An isoleucine on a loop of the target, a DUF3617 family protein from Cereibacter, sat among several side chains of the starting nanobody. Nearby lay a group of acidic residues and a leucine-rich stretch of sheet.

Target sequence: MLRPTLVLLCLVMPALADESPWLGDWAADPDWCAQAGRTGEVPEAPLRITDSEFLGYENRCRITETDPLQILPGAELVLECVAEGESFADARLLVIDAADSMLMLVPGAEPLRLSRCPDGTAAE

Starting binder sequence: QLQLVESGGGLVQAGGSLRLSCTASGSTRAMGWFRQGPGKEREFVAVILRKGGLSYYVDSVKGRFTISRDNAKNTLYLQMNSLKSEDTAVYYCAARRGKDDGNVYWGKGTRVTVSS

Modelled complex:
């Protein structure tokens, strides 16, 4: 099992980083991490996963259930997304196979490999 | 409490096929296969969710192994094709019971030996 890397946290480690490694900003192209302030607005920005929301370009969803896999690092997310005023159900399988690498599987689509964006804005 | 019982292991020639089964004593959430080869640490093989048809494989078995499940029978399967000597291992079933159960449950394992 991969151990989380504790590089910059000298005082306080976020409680969720070790138990919920899928949280944060994730990008299919690492160059998109510079656009984290525009998540949800442009396609060349990272996805954002929080305790309650899954945010991507034209893919704003509430997380109604997070089910950690526990048998490996990752989780199933159950989503309720809104488009044009109507909600619909969706899902994600998240598998973390390295500290900064995650595979995201969506029903009916090809898997997408994502890189973790640096935590350059978390502590402002 | 959840019990998992694997079966289907055995001796098989390289290039051959084998199908493993794992029967759970009750309903489960994510289920998966792990294996431990001689002198090696236990490694992940494949996982499958209860719903949605989503599954994931370690790269070394992609295209050769297929994980599946029958939720009505509480049974997990691993179809192993094009077997190689490096697939020789004890194969373990793993499962989660539910959201409020923080335990991972393991079977006793079933041995697979791939001979050349």
């Amino acid at each position: 099992m991969l151990r989380p890397t504790l590089v910059l946290l000298c005082l306080v480690m976020p409680a969720l980083a070790d138990e919920s490694p899928w949280l944060g900003d994730w990008a299919a192209d690492p160059d998109w991490c510079a656009q984290a302030g525009r998540t949800g607005e442009v396609p060349e920005a990272p996805l954002r996963i929080t305790d309650s929301e899954f945010l991507g370009y034209e893919n704003r969803c509430r997380i109604t259930e997070t089910d950690p896999l526990q048998i490996l690092p990752g989780a199933e997310l159950v989503l309720e997304c809104v488009a044009e005023g109507e909600s619909f159900a969706d899902a994600r399988l998240l598998v973390i196979d390295a500290a900064d690498s995650m595979l995201m599987l969506v029903p009916g689509a090809e898997p997408l490999r994502l890189s973790r964006c640096p935590d350059g804005t978390a502590a402002e | 409490q959840l019990q998992l019982v694997e079966s289907g292991g055995g001796l098989v020639q390289a290039g051959g096929s084998l199908r493993l089964s794992c029967t759970a004593s009750g309903s489960t959430r994510a289920m998966g296969w792990f294996r431990q080869g001689p002198g090696k640490e236990r490694e992940f093989v494949a996982v499958i969710l209860r719903k949605g048809g989503l599954s994931y494989y370690v790269d070394s078995v992609k295209g050769r192994f297929t994980i599946s499940r029958d939720n009505a029978k509480n049974t997990l399967y691993l179809q192993m094709n094009s077997l190689k000597s490096e697939d020789t291992a004890v194969y373990y079933c793993a499962a989660r019971r539910g959201k409020d159960d923080g335990n991972v449950y393991w079977g006793k394992g079933t041995r697979v030996t791939v001979s050349s």

All structures, and all verdicts on whether an edit helped, hurt or preserved binding, were computed rather than measured. Numbering runs sequentially along each chain, with no antibody scheme. Each mutant was made from the working design, the best so far, and compared with it.

The first mutant paired M31I with G102Q, at binder positions that grazed target I71 and Q70, respectively. After these edits, the binder was predicted to bind more loosely. No reliable pose emerged to show which edit was responsible.

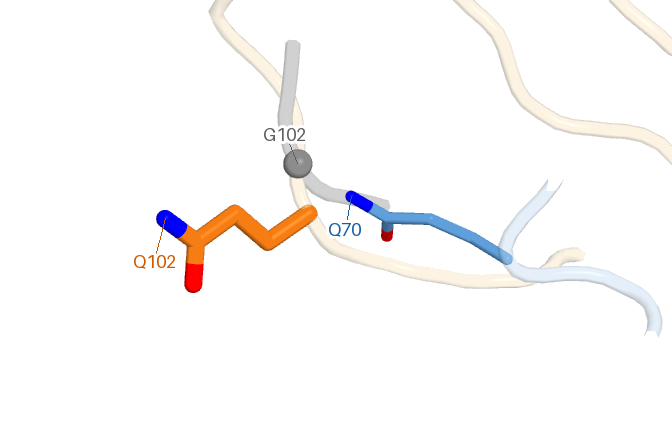
G102Q beside target Q70, with the old side chain gray, the new one orange and the target blue. Only one of the repeated predictions is pictured each time, with dashes for its possible hydrogen bonds; the text goes by what most predictions agree on, which may be fewer bonds.

A30M enlarged a binder alanine that brushed target L69. The predicted effect was a looser hold, and the start remained the working design. The mutant could not be placed with confidence, though methionine may have lacked room.

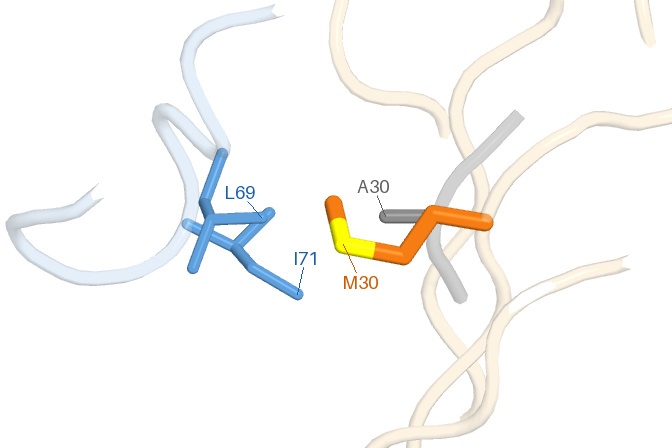
A30M with target L69 and I71.

R96D reversed the charge of a binder arginine that formed a salt bridge with target D67, hydrogen-bonded to Q70 and the P68 backbone, and lay against L69 and Q70. The modelled grip tightened, and the edit was kept. Aspartate hydrogen-bonded to the backbone of target Q70 and I71 and rested against both, suggesting that a short acceptor suited this loop. Binder R29 meanwhile traded its salt bridge with target E65 for contact with L69 and the backbone of D67 and P68.

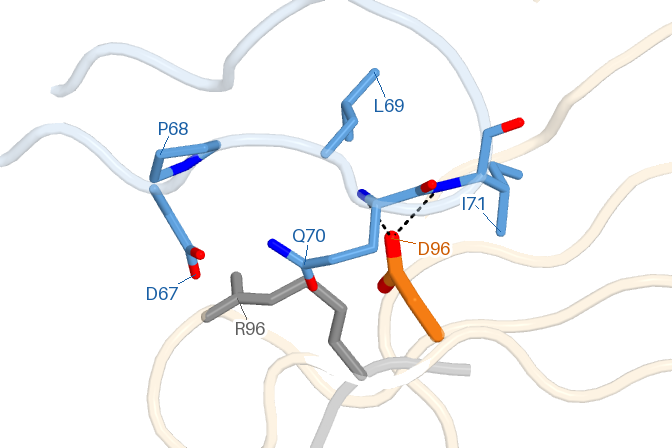
R96D with target D67, P68, L69, Q70 and I71.

R29H replaced that binder arginine, which by then also formed salt bridges with target D67 and E76. The binder was predicted to bind tighter, and this became the working design. Histidine lay against D67 and hydrogen-bonded to E76, while binder K99 lost its contacts with target T66 and D67. The compact ring may have fitted better, but the contacts alone did not explain the gain.

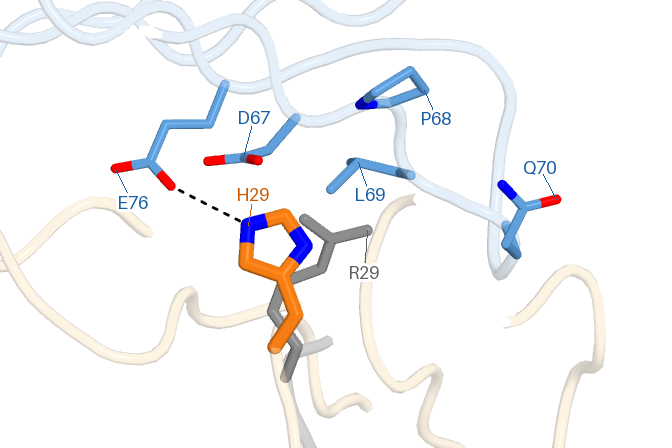
R29H with target D67, P68, L69, Q70 and E76.

L54F altered a binder leucine nestled among target A91, L93, L105, V106 and P107. The computed hold was neither tighter nor looser, so leucine stayed. Phenylalanine kept those neighbours and reached target E76 and R92, while binder K51 gained salt bridges with target E65 and D67. The hydrophobic patch apparently accepted a ring without rewarding it.

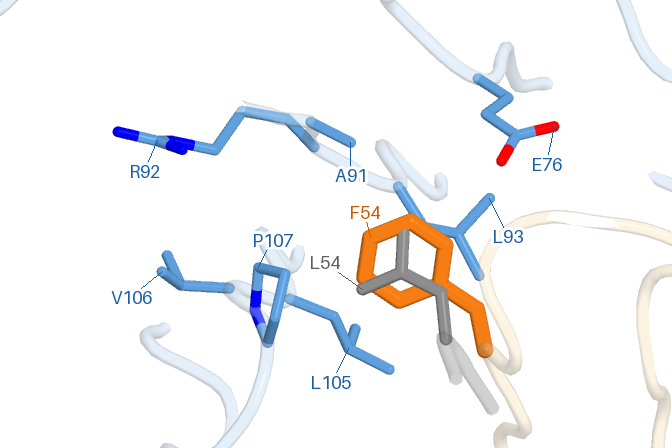
L54F with target E76, A91, R92, L93 and L105 to P107.

G32I and L54W together replaced a binder glycine that skimmed target I71 and the same leucine on the hydrophobic patch. The predicted grip loosened greatly, and no dependable pose was found. Either added bulk could have crowded the interface.

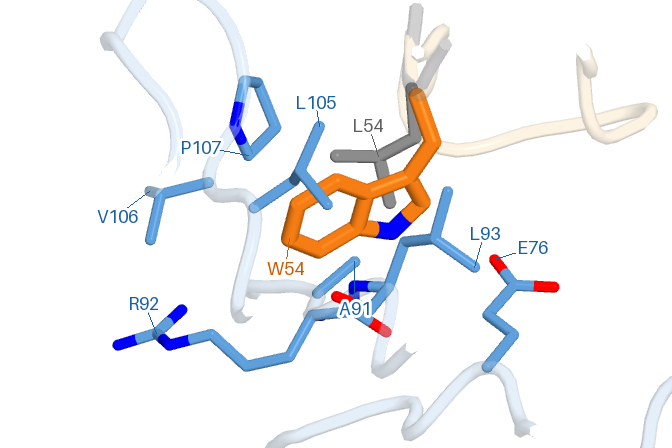
L54W laid onto the working design's pose, with target E76, A91, R92, L93 and L105 to P107.

G102T gave a side chain to the binder glycine at the fringe of target Q70. The mutant was expected to bind as before and was not kept. Threonine also only grazed Q70, probably too lightly to matter.

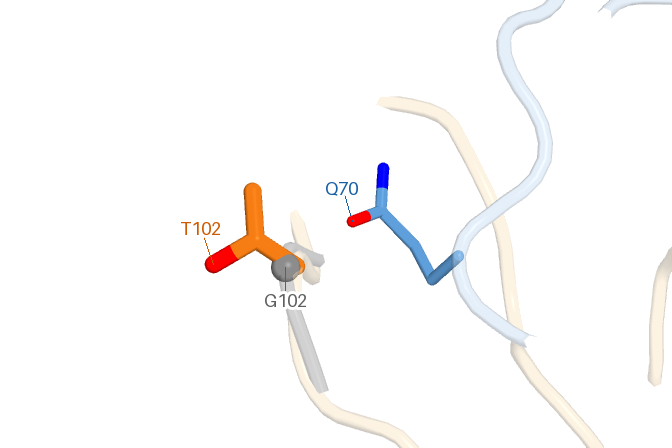
G102T with target Q70.

L54S and S55T changed the binder's leucine on the hydrophobic patch and its neighbour, which lightly touched target L93 and L105. The computed hold was far looser. S54 merely brushed target E76 and L93, T55 brushed L105, and binder H29 lost its hydrogen bond to E76. Lost hydrophobic packing was the likely cause, though this mutant did not separate the edits.

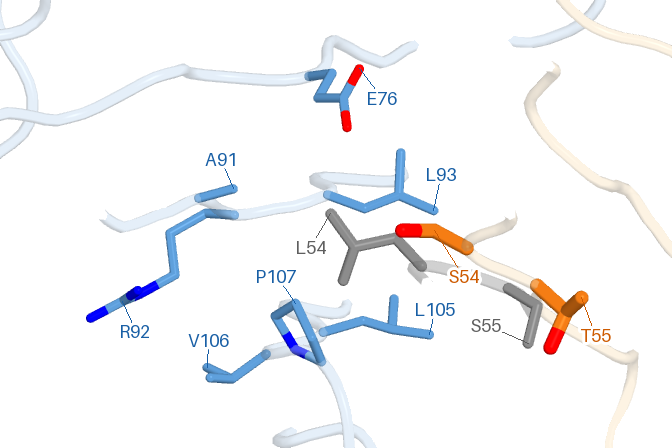
L54S and S55T with target E76, A91, R92, L93 and L105 to P107.

N103T replaced a binder asparagine in marginal contact with target Q70. The modelled grip neither tightened nor loosened, and asparagine stayed. Threonine made no lasting contact, suggesting that the position contributed little.

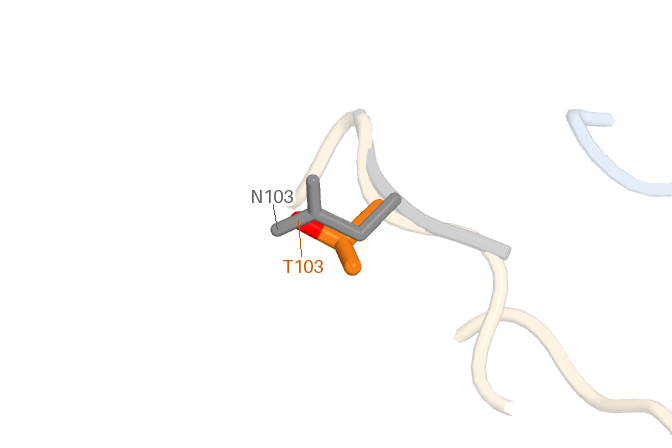
N103T, with no target residue close enough to draw.

V47Y put a large ring where the binder's valine rested on target I71 and L72. After this edit, the binder was predicted to bind far more loosely. No trustworthy pose resulted; tyrosine was probably too big for the space against the loop.

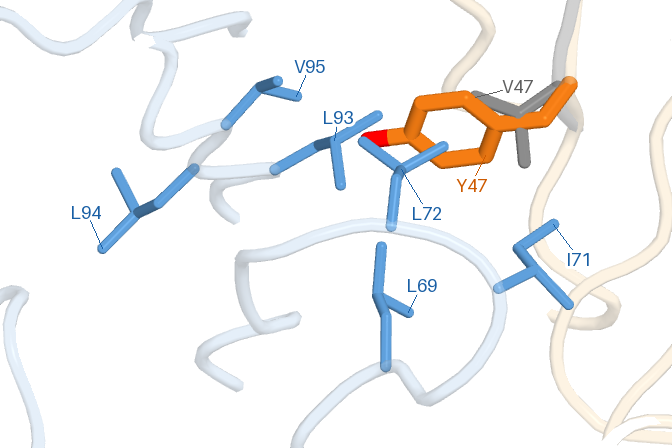
V47Y laid onto the working design's pose, with target L69, I71, L72 and L93 to V95.

H29R and G102L replaced the binder histidine touching target D67 and E76 and the glycine near Q70. The predicted effect was a looser hold. Arginine regained its salt bridge with D67 and its backbone hydrogen bonds but did not engage E76, while leucine settled against Q70. This agreed with the earlier preference for histidine, although G102L may have contributed.

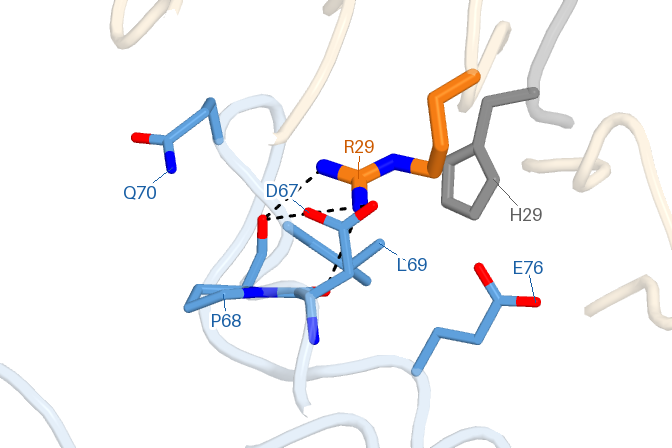
H29R with target D67, P68, L69, Q70 and E76.

H29V and A94V changed the same histidine and a binder alanine that skimmed target I71. The computed grip loosened sharply. V94 packed against I71, but V29 had no steady partner, binder A30 and V47 lost I71, and binder L54 lost target L105. Either the missing polar contact or crowding at I71 could have been responsible.

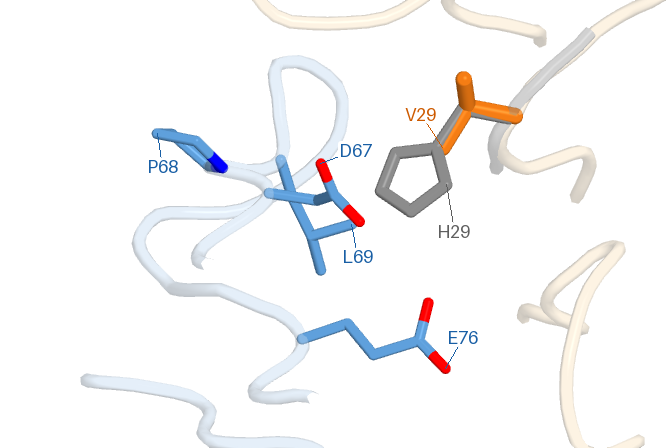
H29V with target D67, P68, L69 and E76.

D96S and V104Y replaced the binder aspartate bonded to the backbone of target Q70 and I71 and a valine lying against both. The binder was predicted to bind much more loosely. Serine hydrogen-bonded instead to Q70 and the target's L69 backbone, while tyrosine kept valine's partners. Losing aspartate's hold on the backbone was a plausible cause, but so was tyrosine's bulk.

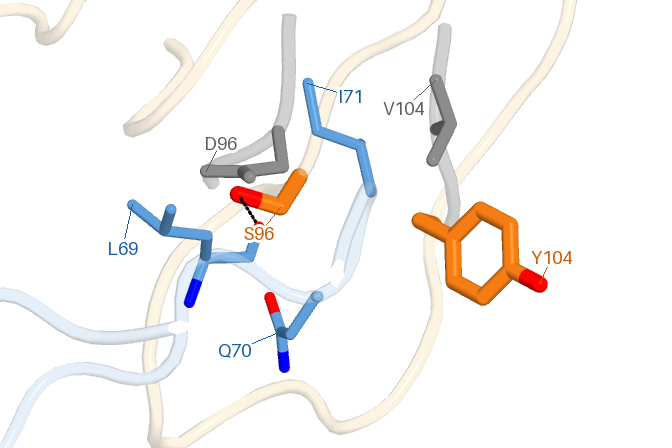
D96S and V104Y with target L69, Q70 and I71.

L54S was next combined with A94V, altering the binder where it met the hydrophobic patch and grazed target I71. The modelled hold was far looser, with no reliable pose to inspect. Both edits had appeared in poor mutants, so the blame remained unassigned.

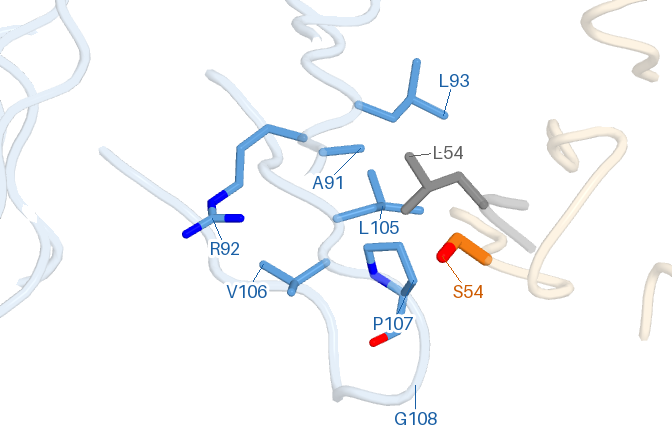
L54S with target A91, R92, L93 and L105 to G108.

Y56I and A95L replaced a binder tyrosine spanning target V95, L103 and L105 and an alanine just reaching target I71. The predicted grip loosened. Isoleucine touched target L93, V95, L103 and P111 but not L105, the new leucine still only grazed I71, and binder H29 lost its bond to target E76. The ring may have covered the sheet better, though neither edit was tested alone.

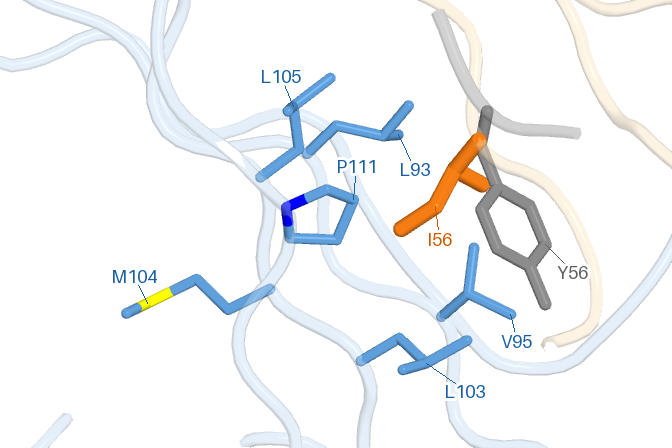
Y56I with target L93, V95, L103, M104, L105 and P111.

V47L lengthened the binder valine against target I71 and L72. The mutant was expected to bind as before, and valine stayed. Leucine kept only L72, which binder Y56 now also touched. The position seemed to tolerate a modest aliphatic increase, unlike the jump to tyrosine.

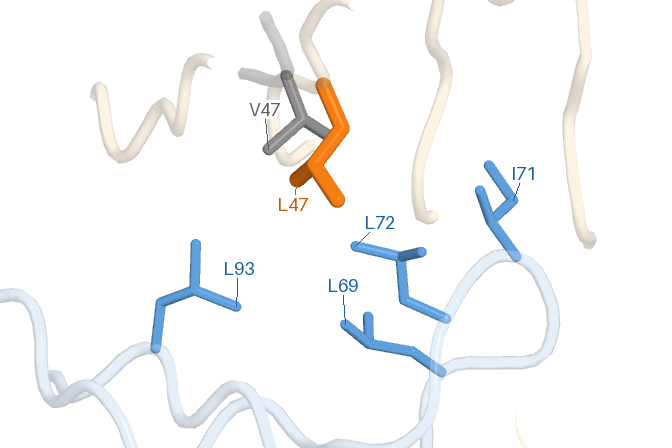
V47L with target L69, I71, L72 and L93.

L54S alone removed the binder leucine from among target A91, L93, L105, V106 and P107. The computed effect was a much looser hold. Serine found no stable contact, the pose shifted, and binder H29 lost its bond to target E76. This edit was therefore sufficient for a large predicted loss, presumably because a small polar group could not cover the patch as leucine and phenylalanine had.

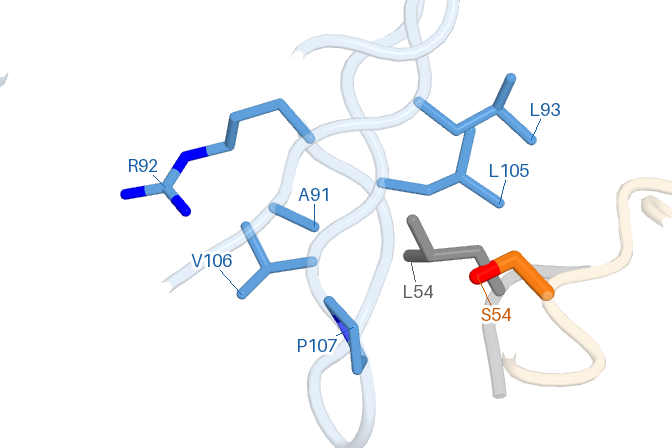
L54S with target A91, R92, L93 and L105 to P107.

H29G and L49M replaced the binder histidine at target D67 and E76 and a leucine resting on E76 and L93. The modelled grip loosened. Methionine kept leucine's partners and added target L69, whereas glycine made no steady contact, and binder D96 lost its bond to the target's I71 backbone. The missing histidine seemed the likelier cause, without being isolated.

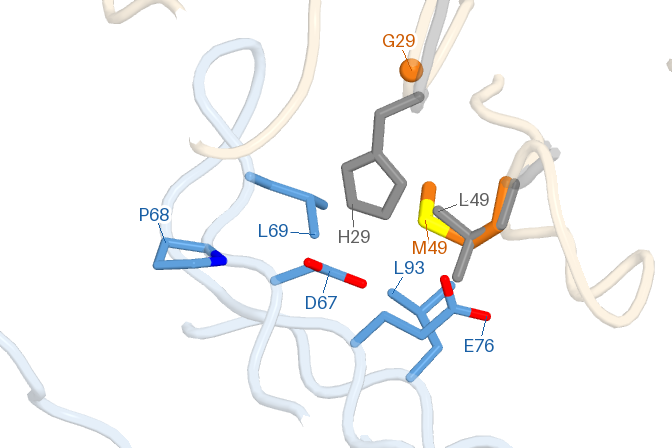
L49M and H29G with target D67, P68, L69, E76 and L93.

G52S and S55I changed a binder glycine with no lasting target contact and the serine that brushed target L93 and L105. After these edits, the binder was predicted to bind tighter, and both were kept. S52 hydrogen-bonded to target E76 through its backbone and side chain, while I55 remained peripheral. Binder K51 gained salt bridges with target E65 and D67, and packing around target I71 and L72 was rearranged. The new polar contacts plausibly explained the gain, though a role for S55I could not be excluded.

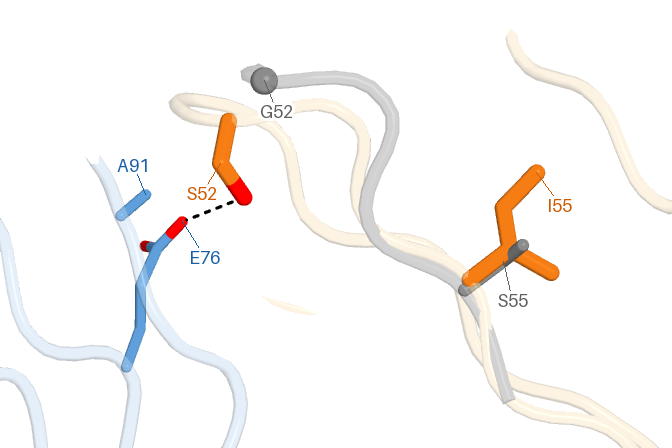
G52S and S55I with target E76 and A91.

That mutant, carrying R29H, G52S, S55I and R96D, was the best overall. It ranked far above the start in predicted binding, and its interface was modelled with confidence.

Final binder sequence: QLQLVESGGGLVQAGGSLRLSCTASGSTHAMGWFRQGPGKEREFVAVILRKSGLIYYVDSVKGRFTISRDNAKNTLYLQMNSLKSEDTAVYYCAADRGKDDGNVYWGKGTRVTVSS

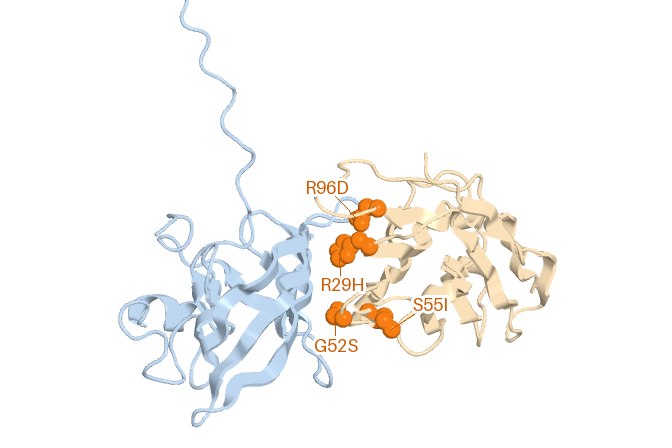
The final complex, with the target pale blue, the binder pale orange and side chains that differ from the start as orange spheres.

On the target's hydrophobic patch around L93 and L105, the predictions favored leucine or phenylalanine at binder position 54, flanked in the model by L49 and Y56. Against the target's I71 and L72, they favored valine or leucine at binder position 47, alongside the unedited F34 and F44. Aspartate was preferred to arginine at binder position 96, where it bonded to the backbone of target Q70 and I71. At the target's acidic E65, D67 and E76, the favored binder offered H29 against D67, K51 for salt bridges and S52 for hydrogen bonds. Positive charge alone was a poor guide, since both salt-bridging arginines were better replaced.

The predictions most clearly disfavored serine at binder position 54 and tyrosine at 47, followed by methionine at 30. Tryptophan at 54 and valine or glycine at 29 were also suspect, though tested only in pairs. Threonine at the peripheral positions 102 and 103 offered no predicted gain.